# Substitutions in a nanobody designed against a bacterial RidA family protein

The target was a bacterial RidA family protein: MSHHLEYVHGAGDDPRYNMPYTPAIKVHSGKLVYLAGVTAAPIYHSHPHVPAEFDGIPTDPGAQAELTMRNLRNVLRAAGGDLDDVVELTRFIVDLDKNQDAINAVMARHLGTHRPASTSVEVVRLATDPRLVLELAAVAAVPA

The starting binder was a nanobody (VHH): EVQLVESGGGLVQAGGSLRLSCVASGITLSDQVMAWYRQPPGNERDWVATIDGDYTLLADSVKGRFTVSRDNAKNTLYLQMNSLEPEDTATYYCWDNDNVIWGQGTLVTVSS

Predicted structure:
């Protein structure tokens, strides 16, 4: 458990429900890190885009979520933190009903017991490559 | 220089088995997210399997038939392919996600 973060529940936690997020997180200390959107695409790639650089984006939503969480963790570690330091996630998902269960399973495994505040929305497509089905926007608070 | 070299492809009858190898040089394979892809003749490259640490994911079309693994002492990634079907005919590629590097591929032909 990260001592600089405090989970805040409204009327109290109810264990009858599987809640993959916390309604709010209070940040007591640390430095805020605002992350650019993260996907299964390589974090660094050519601009203008060279299509062959995106050939490693798998069509499977679970495999994309695995790569996305790996990329997220790599950026967080470069900033001196890790996944436990994530305060807020926004999930942009293509074809939500079809893809969300596989994405949820992978993300739950990477997050373990940590429950960032989270919003999920369905989108028509993601900007970097049309194969993408998941993008994460994240804010973290990294201990000094 | 980072290189990935696949081997173990060949001609096999339906129902048979093959084990593909991907030997990495210039990197420590255990530090990477690694994957197998395949490209059927005249088609686009399809994802087959991913390995991240001890965690593995397989495409639905190969679940129960294929297994991905690695031997860190040999710096080698494996794809064990069992119960092969003609639809598994493809060139199989090793992929290093973190270095964004493909191998050159190994051809698997499954005859009916």
């Amino acid at each position: 458990m990260s001592h600089h973060l405090e989970y805040v529940h409204g009327a109290g936690d109810d264990p009858r429900y599987n809640m993959p997020y916390t309604p709010a997180i209070k940040v007591h200390s640390g430095k805020l890190v605002y992350l650019a959107g993260v996907t299964a695409a390589p974090i660094y790639h050519s601009h203008p885009h060279v299509p062959a650089e995106f050939d490693g984006i798998p069509t499977d939503p679970g495999a994309q979520a695995e790569l996305t969480m790996r990329n997220l963790r790599n950026v967080l570690r470069a900033a001196g933190g890790d996944l436990d330091d994530v305060v807020e996630l926004t999930r942009f998902i293509v074809d939500l009903d079809k893809n969300q269960d596989a994405i949820n399973a992978v993300m739950a495994r990477h997050l373990g017991t940590h429950r960032p505040a989270s919003t999920s929305v369905e989108v028509v497509r993601l900007a970097t490559d049309p194969r993408l089905v998941l993008e994460l926007a994240a804010v973290a608070a990294v201990p000094a | 220089e980072v290189q990935l070299v696949e081997s173990g492809g060949g001609l096999v009858q339906a129902g048979g088995s093959l084990r593909l190898s991907c030997v990495a040089s210039g990197i420590t394979l255990s530090d990477q997210v690694m994957a197998w892809y395949r490209q059927p003749p005249g088609n686009e490259r399809d994802w087959v399997a991913t390995i991240d640490g001890d965690y593995t994911l397989l495409a639905d079309s190969v679940k129960g038939r294929f297994t991905v693994s690695r031997d860190n002492a040999k710096n080698t990634l494996y794809l064990q392919m069992n119960s092969l079907e003609p639809e598994d005919t493809a060139t199989y590629y090793c992929w290093d996600n973190d270095n964004v590097i493909w191998g050159q591929g190994t051809l698997v032909t499954v005859s009916s």

All structures and effects described here were predicted by a structural model and, though plausible, have not been verified by experiment. Residues are numbered sequentially along each chain, not by an antibody scheme.

The site on the target combined a stretch from Asp55 to Asp60, mostly loop, with a helical surface bearing Ala63, Glu66, Leu67 and Arg70. The target's Pro42 and Arg109 offered further contacts.

The starting nanobody covered the Asp55 to Asp60 stretch with its framework residues Tyr37, Trp47 and Trp102, along with Trp95 of CDR3. Its CDR2 placed Leu57 against target Ala63 and Glu66, and Tyr55 against target Arg109. Three binder aspartates met target Arg70: Asp52 and Asp98 through salt bridges, and Asp31 through a backbone hydrogen bond. Each variant was made from, and compared with, the best design so far, called the template.

## L57S

With L57S, the nanobody was predicted to bind far worse. Leu57 in CDR2 had rested against target Ala63 and Glu66, and with serine there the model found no reliable placement for the binder. Serine is short and polar, so it probably removed a nonpolar contact that helped seat CDR2 on the helix.

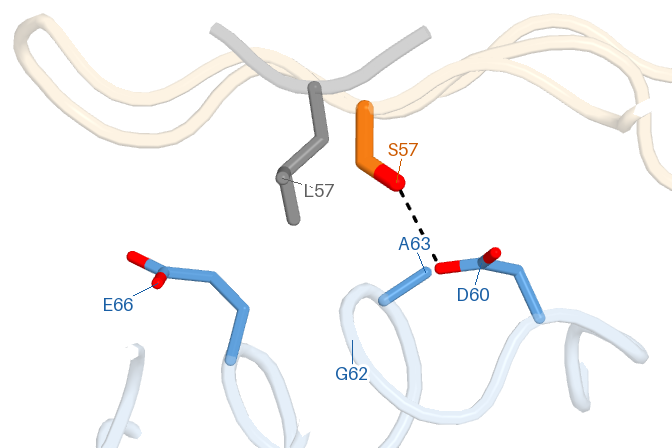
L57S is shown with the old side chain in gray, the new one in orange, and target Asp60, Gly62, Ala63 and Glu66 in blue. Only one of the repeated predictions is pictured each time, with dashes for its possible hydrogen bonds; the discussion ignores those that don't recur across predictions.

## Q32D/Y55V

The pair Q32D/Y55V left predicted binding about the same, and the template was kept. Binder position 32 in CDR1 only grazed target Arg70, whether as glutamine or aspartate, so the added charge gained no salt bridge. Binder Val55 lay against target Arg109 as tyrosine had, suggesting that this contact did not require a ring.

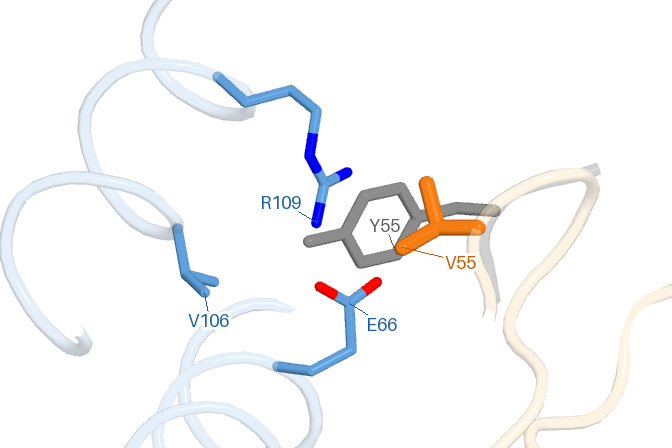
Y55V is shown beside target Glu66, Val106 and Arg109.

## Y55R/L57R

By the model, Y55R/L57R was far less likely to bind. The original binder residues had touched target Arg109, Ala63 and Glu66, whereas the variant could not be positioned with confidence. Repulsion between binder Arg55 and target Arg109 was one possible cause, and the cost of burying a charge at binder position 57 was another.

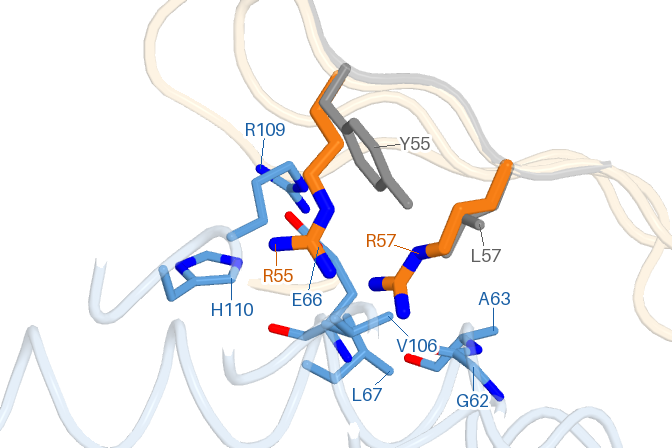
Y55R/L57R is laid onto the template's pose, near target Ala63, Glu66, Val106 and Arg109.

## D52Q/Y55K

D52Q/Y55K was far inferior by the score. Binder Asp52 had formed a salt bridge with target Arg70, and binder Tyr55 had leaned on target Arg109. No dependable complex emerged for the variant. Removing a negative charge and adding a positive one near two target arginines may have been unfavorable, though the two effects could not be separated.

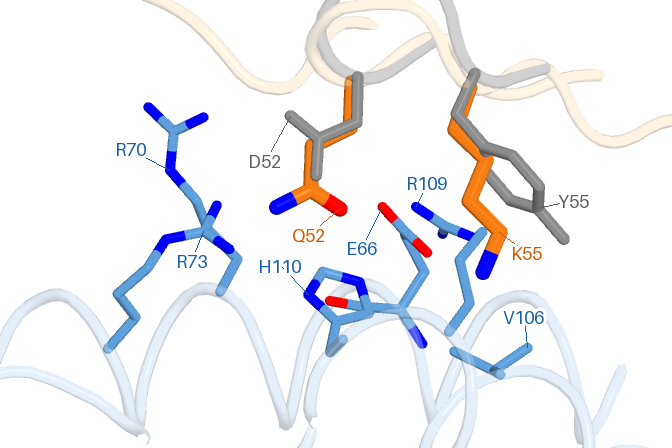
D52Q/Y55K is overlaid on the template's pose, with target Glu66, Arg70, Arg73 and Arg109.

## Y55S

On its own, Y55S was predicted to bind far worse. Binder Tyr55 had covered part of target Arg109, and the serine variant had no well-defined binding position. Since valine had been tolerated here, the likely requirement was enough nonpolar surface to lie against the arginine, whose charged tip sits on a hydrocarbon stalk.

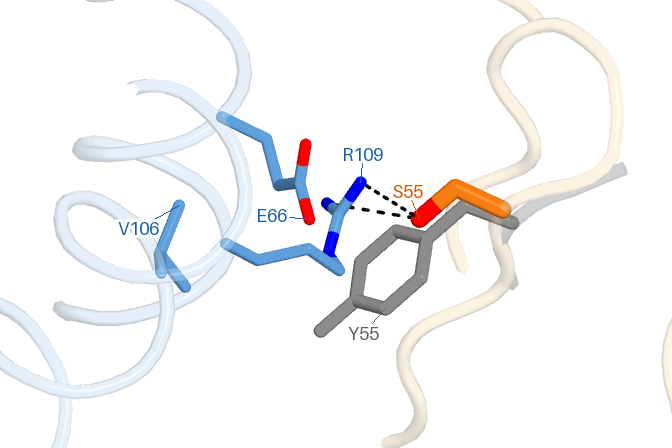
Y55S appears with target Glu66, Val106 and Arg109.

## Y55F/L57F

The Y55F/L57F variant was predicted to bind far better and became the template. Binder Phe55 kept the contact with target Arg109. Binder Phe57 retained leucine's contacts with target Ala63 and Glu66 and also reached Gly62 and Val106. Elsewhere, binder Val100 lost touch with target Pro42.

Glycine and alanine leave room on a helix surface, which a flat ring can fill. That made Phe57 a plausible source of the gain, but neither substitution was tested alone.

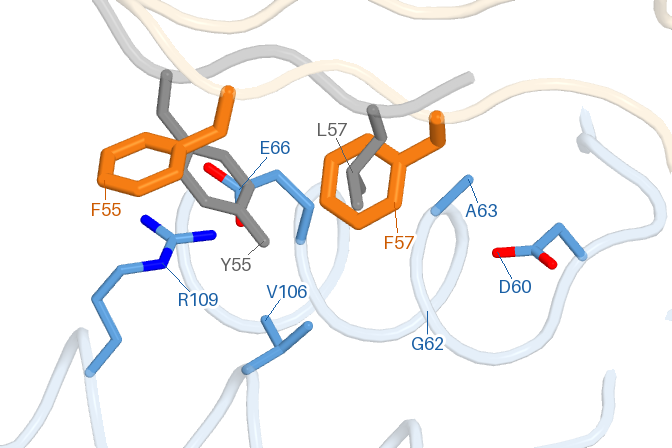
Y55F/L57F is shown among target Gly62, Ala63, Glu66, Val106 and Arg109.

## D52E/F55Y

D52E/F55Y made the nanobody far less likely to bind, by the model. Like aspartate, binder Glu52 formed a salt bridge with target Arg70 while sitting close to the negative charge of target Glu66. Binder Tyr55 still met target Arg109, and binder Trp47 added a contact with target Thr59. These nearly unchanged contacts did not explain the large loss.

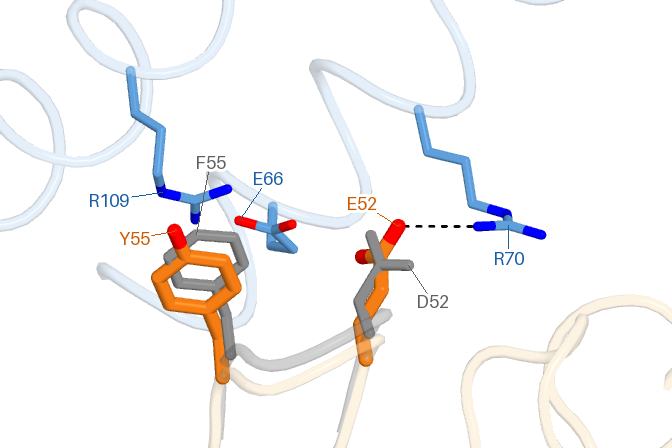
D52E/F55Y is drawn with target Glu66, Arg70 and Arg109.

## T50V/F57W

By the score, T50V/F57W was inferior to the template. Binder position 50 only brushed target Pro58 and Ala63 in either form. Binder Trp57 kept the contacts with target Gly62, Ala63 and Glu66 but lost Val106.

Binder Trp47, Asn97 and Asp98 gained hydrogen bonds to target Thr59, Asn71 and Asn74, respectively, while binder Trp47, Trp95 and Trp102 lost their respective packing against target Ala63, Gly56 and Asp55. The larger ring may have shifted the whole nanobody, although its effect was not isolated.

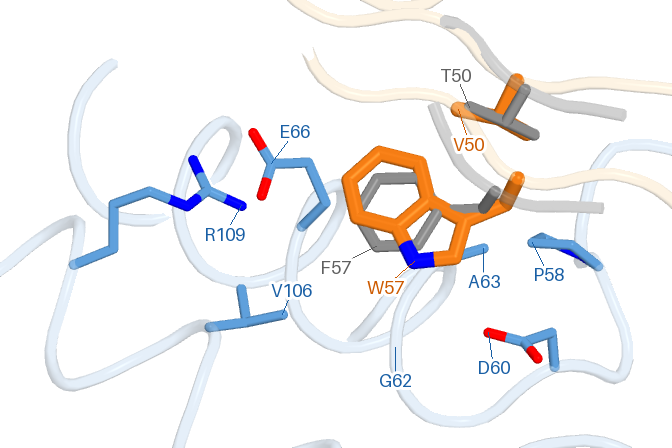
T50V/F57W is shown with target Pro58, Gly62, Ala63, Glu66 and Val106.

## N97L

Predicted binding was far worse after N97L. Asn97 in CDR3 had lain against target Leu67, so a second leucine might have seemed a natural partner, yet the model could not settle on a complex. The position may have needed a polar group or a different shape, which the original contact did not reveal.

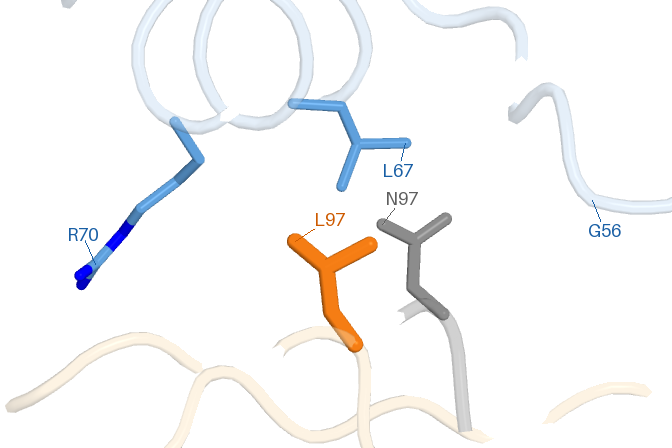
N97L appears beside target Gly56, Leu67 and Arg70.

## N97Y

N97Y was about as likely to bind as the template, by the model, and was not carried forward. Binder Tyr97 kept the contact with target Leu67, added one with Ala40, and formed hydrogen bonds to target Asn71 and the backbone of Ala40 and Ala41. Polar groups give up water to form such bonds, which may explain why the additions brought no net gain.

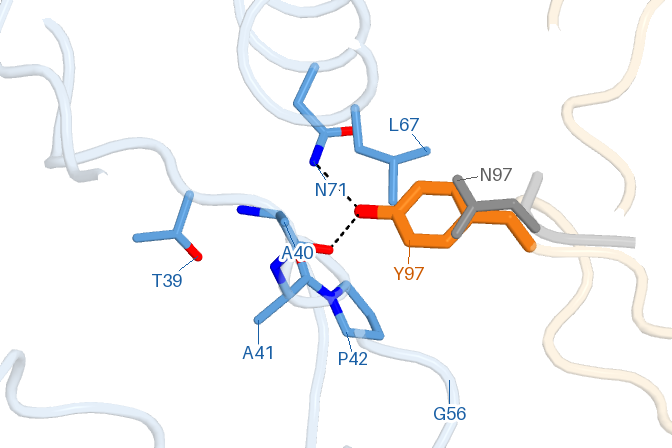
N97Y is shown with target Ala40, Ala41, Leu67 and Asn71.

## F57K

The F57K variant was far inferior by the score. Binder Phe57 had spanned target Gly62, Ala63, Glu66 and Val106, and with lysine the binder's placement became uncertain. Although lysine could in principle pair with target Glu66, this result and the serine variant suggested that the patch favored nonpolar cover.

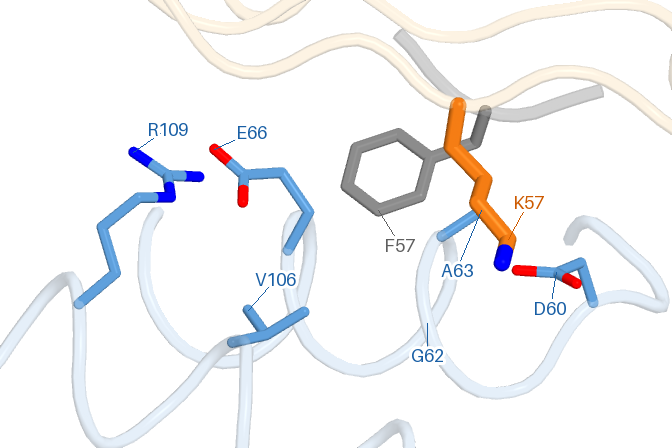
F57K is drawn among target Gly62, Ala63, Glu66 and Val106.

## V33I

V33I made little difference to predicted binding, so the template stayed. Isoleucine in this CDR1 position touched target Leu67 and Arg70, just as valine had, while the backbone hydrogen bond from binder Asp31 to target Arg70 disappeared. The extra carbon found no new partner.

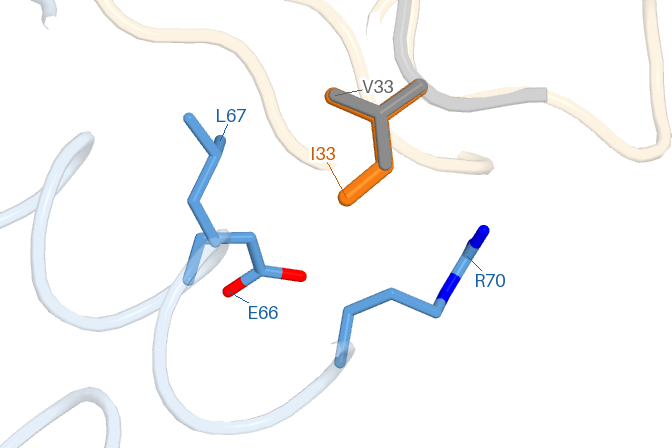
V33I is shown next to target Glu66, Leu67 and Arg70.

## F55V/W95Y

With F55V/W95Y, the nanobody was more likely to bind, by the model, and both substitutions entered the template. Binder Val55 still lay against target Arg109, and Tyr95 in CDR3 took over tryptophan's contact with target Gly56. Smaller side chains thus kept the same partners. The contacts did not explain the improvement, and neither substitution could be credited alone.

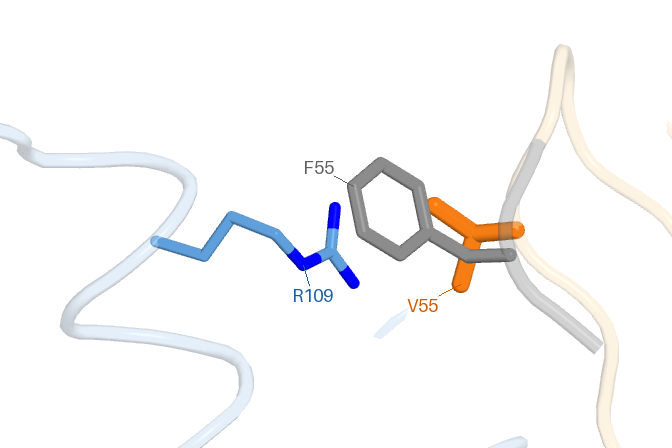
F55V is shown with target Arg109.

## D52N/N97Y

D52N/N97Y was roughly level with the template by the score and was not retained. Binder Asn52 gave up the salt bridge to target Arg70, but replaced the like-charge encounter with target Glu66 by a hydrogen bond. Binder Tyr97 again bonded to target Asn71 and the backbone of Ala40 and Ala41. Because N97Y had been neutral earlier, the loss and gain at position 52 may have roughly cancelled.

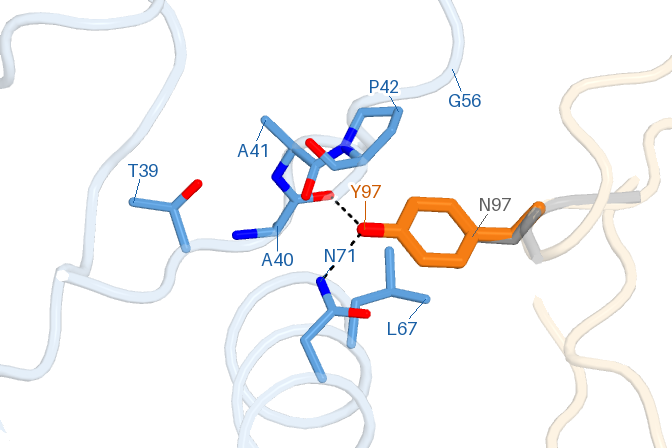
N97Y appears among target Ala40, Ala41, Pro42, Leu67 and Asn71.

## D31Y/V55Q

The nanobody carrying D31Y/V55Q was predicted to bind far worse. Binder Tyr31 preserved the backbone hydrogen bond to target Arg70, and binder Gln55 stayed against target Arg109 while adding a hydrogen bond to it. No lost contact accounted for the decline. Either the removal of a negative charge near target Arg70 or the greater polarity at binder position 55 could have contributed.

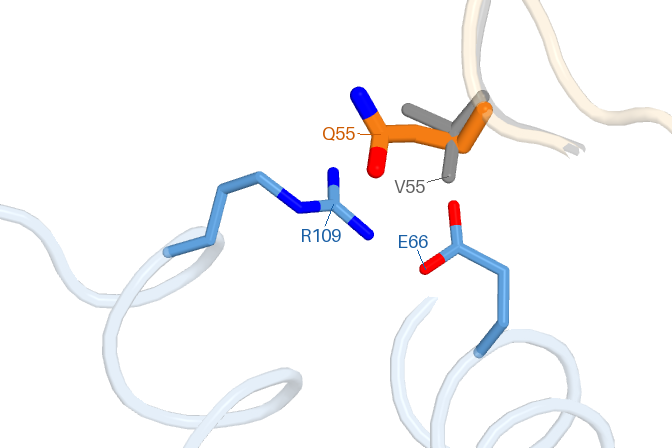
V55Q is drawn with target Glu66 and Arg109.

## V33A

V33A was superior by the score and was carried into the template. Binder Ala33 kept the contact with target Arg70 but no longer reached Leu67, while binder Asp52 now packed against target Arg70 in addition to forming its salt bridge. The smaller side chain may have let that charged pair settle together, an opportunity that valine and isoleucine apparently did not offer.

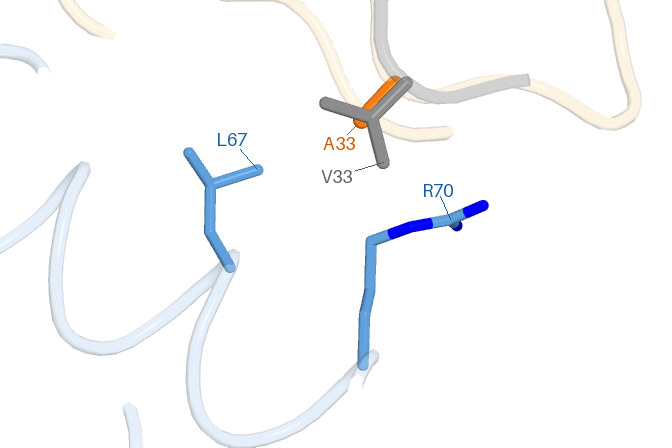
V33A is shown beside target Leu67 and Arg70.

## Y95V

Y95V left the nanobody far less likely to bind, by the model. Binder Tyr95 had rested on target Gly56, whereas valine made no lasting contact with the target, and binder Trp102 also lost its hold on that glycine. A new salt bridge from binder Arg45 to target Asp55 and a hydrogen bond from binder Asn97 to the backbone of target Gly56 did not compensate. Valine probably lacked the reach and flat face that tyrosine and tryptophan could present to a glycine backbone.

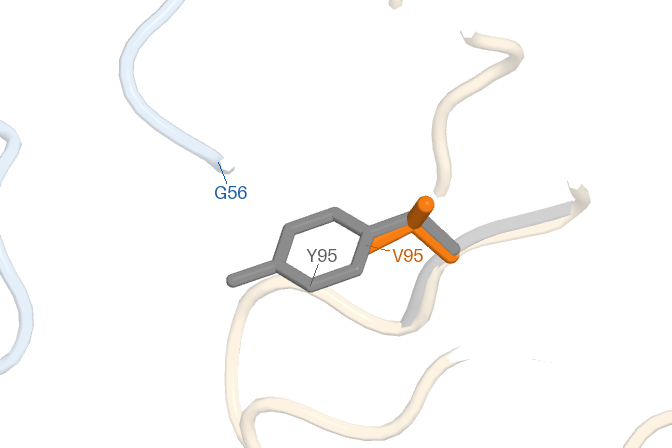
Y95V is shown with target Gly56.

## The final design and what the target favored

The best design carried V33A/Y55V/L57F/W95Y and was predicted to bind far better than the start, with a confidently modelled interface.

Its sequence was: EVQLVESGGGLVQAGGSLRLSCVASGITLSDQAMAWYRQPPGNERDWVATIDGDVTFLADSVKGRFTVSRDNAKNTLYLQMNSLEPEDTATYYCYDNDNVIWGQGTLVTVSS

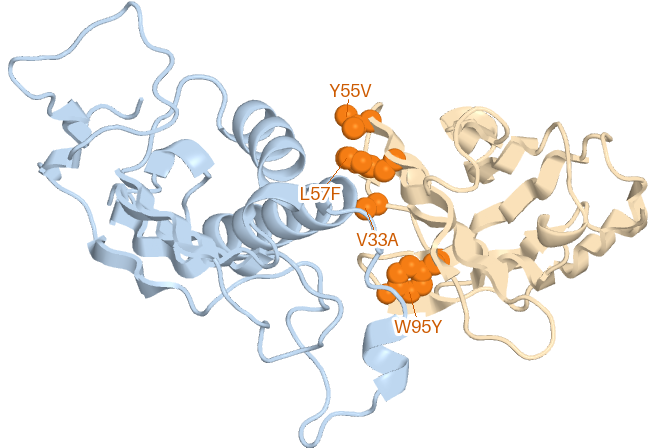
The final complex is shown with the target in pale blue, the binder in pale orange, and the side chains of V33A/Y55V/L57F/W95Y as orange spheres.

The predictions favored aromatic rings over the target's smallest residues. Binder Phe57 covered target Gly62 and Ala63 and extended to Glu66 and Val106. Binder Tyr37, Tyr95 and Trp102 gathered around target Gly56, while binder Trp47 lay on target Pro58, Asp60 and Ala63, although the framework residues were never varied. At binder position 55, valine or an aromatic ring supplied nonpolar surface against target Arg109.

Around target Arg70, the favored arrangement was a small binder Ala33, salt bridges from Asp52 and Asp98, and a backbone hydrogen bond from Asp31. Binder position 97 accepted asparagine or tyrosine, and position 52 tolerated asparagine in one pair.

The predictions argued against serine at binder position 55 or 57, lysine at 57, valine at 95 and leucine at 97. Positive charge or glutamine at 55, longer side chains at 52, tyrosine at 31, and arginine or tryptophan at 57 also fared poorly, though only paired substitutions tested them. Extra hydrogen bonds did not by themselves signal better predicted binding, and the designs that advanced all kept nonpolar side chains against target Gly56, Ala63 and Arg109.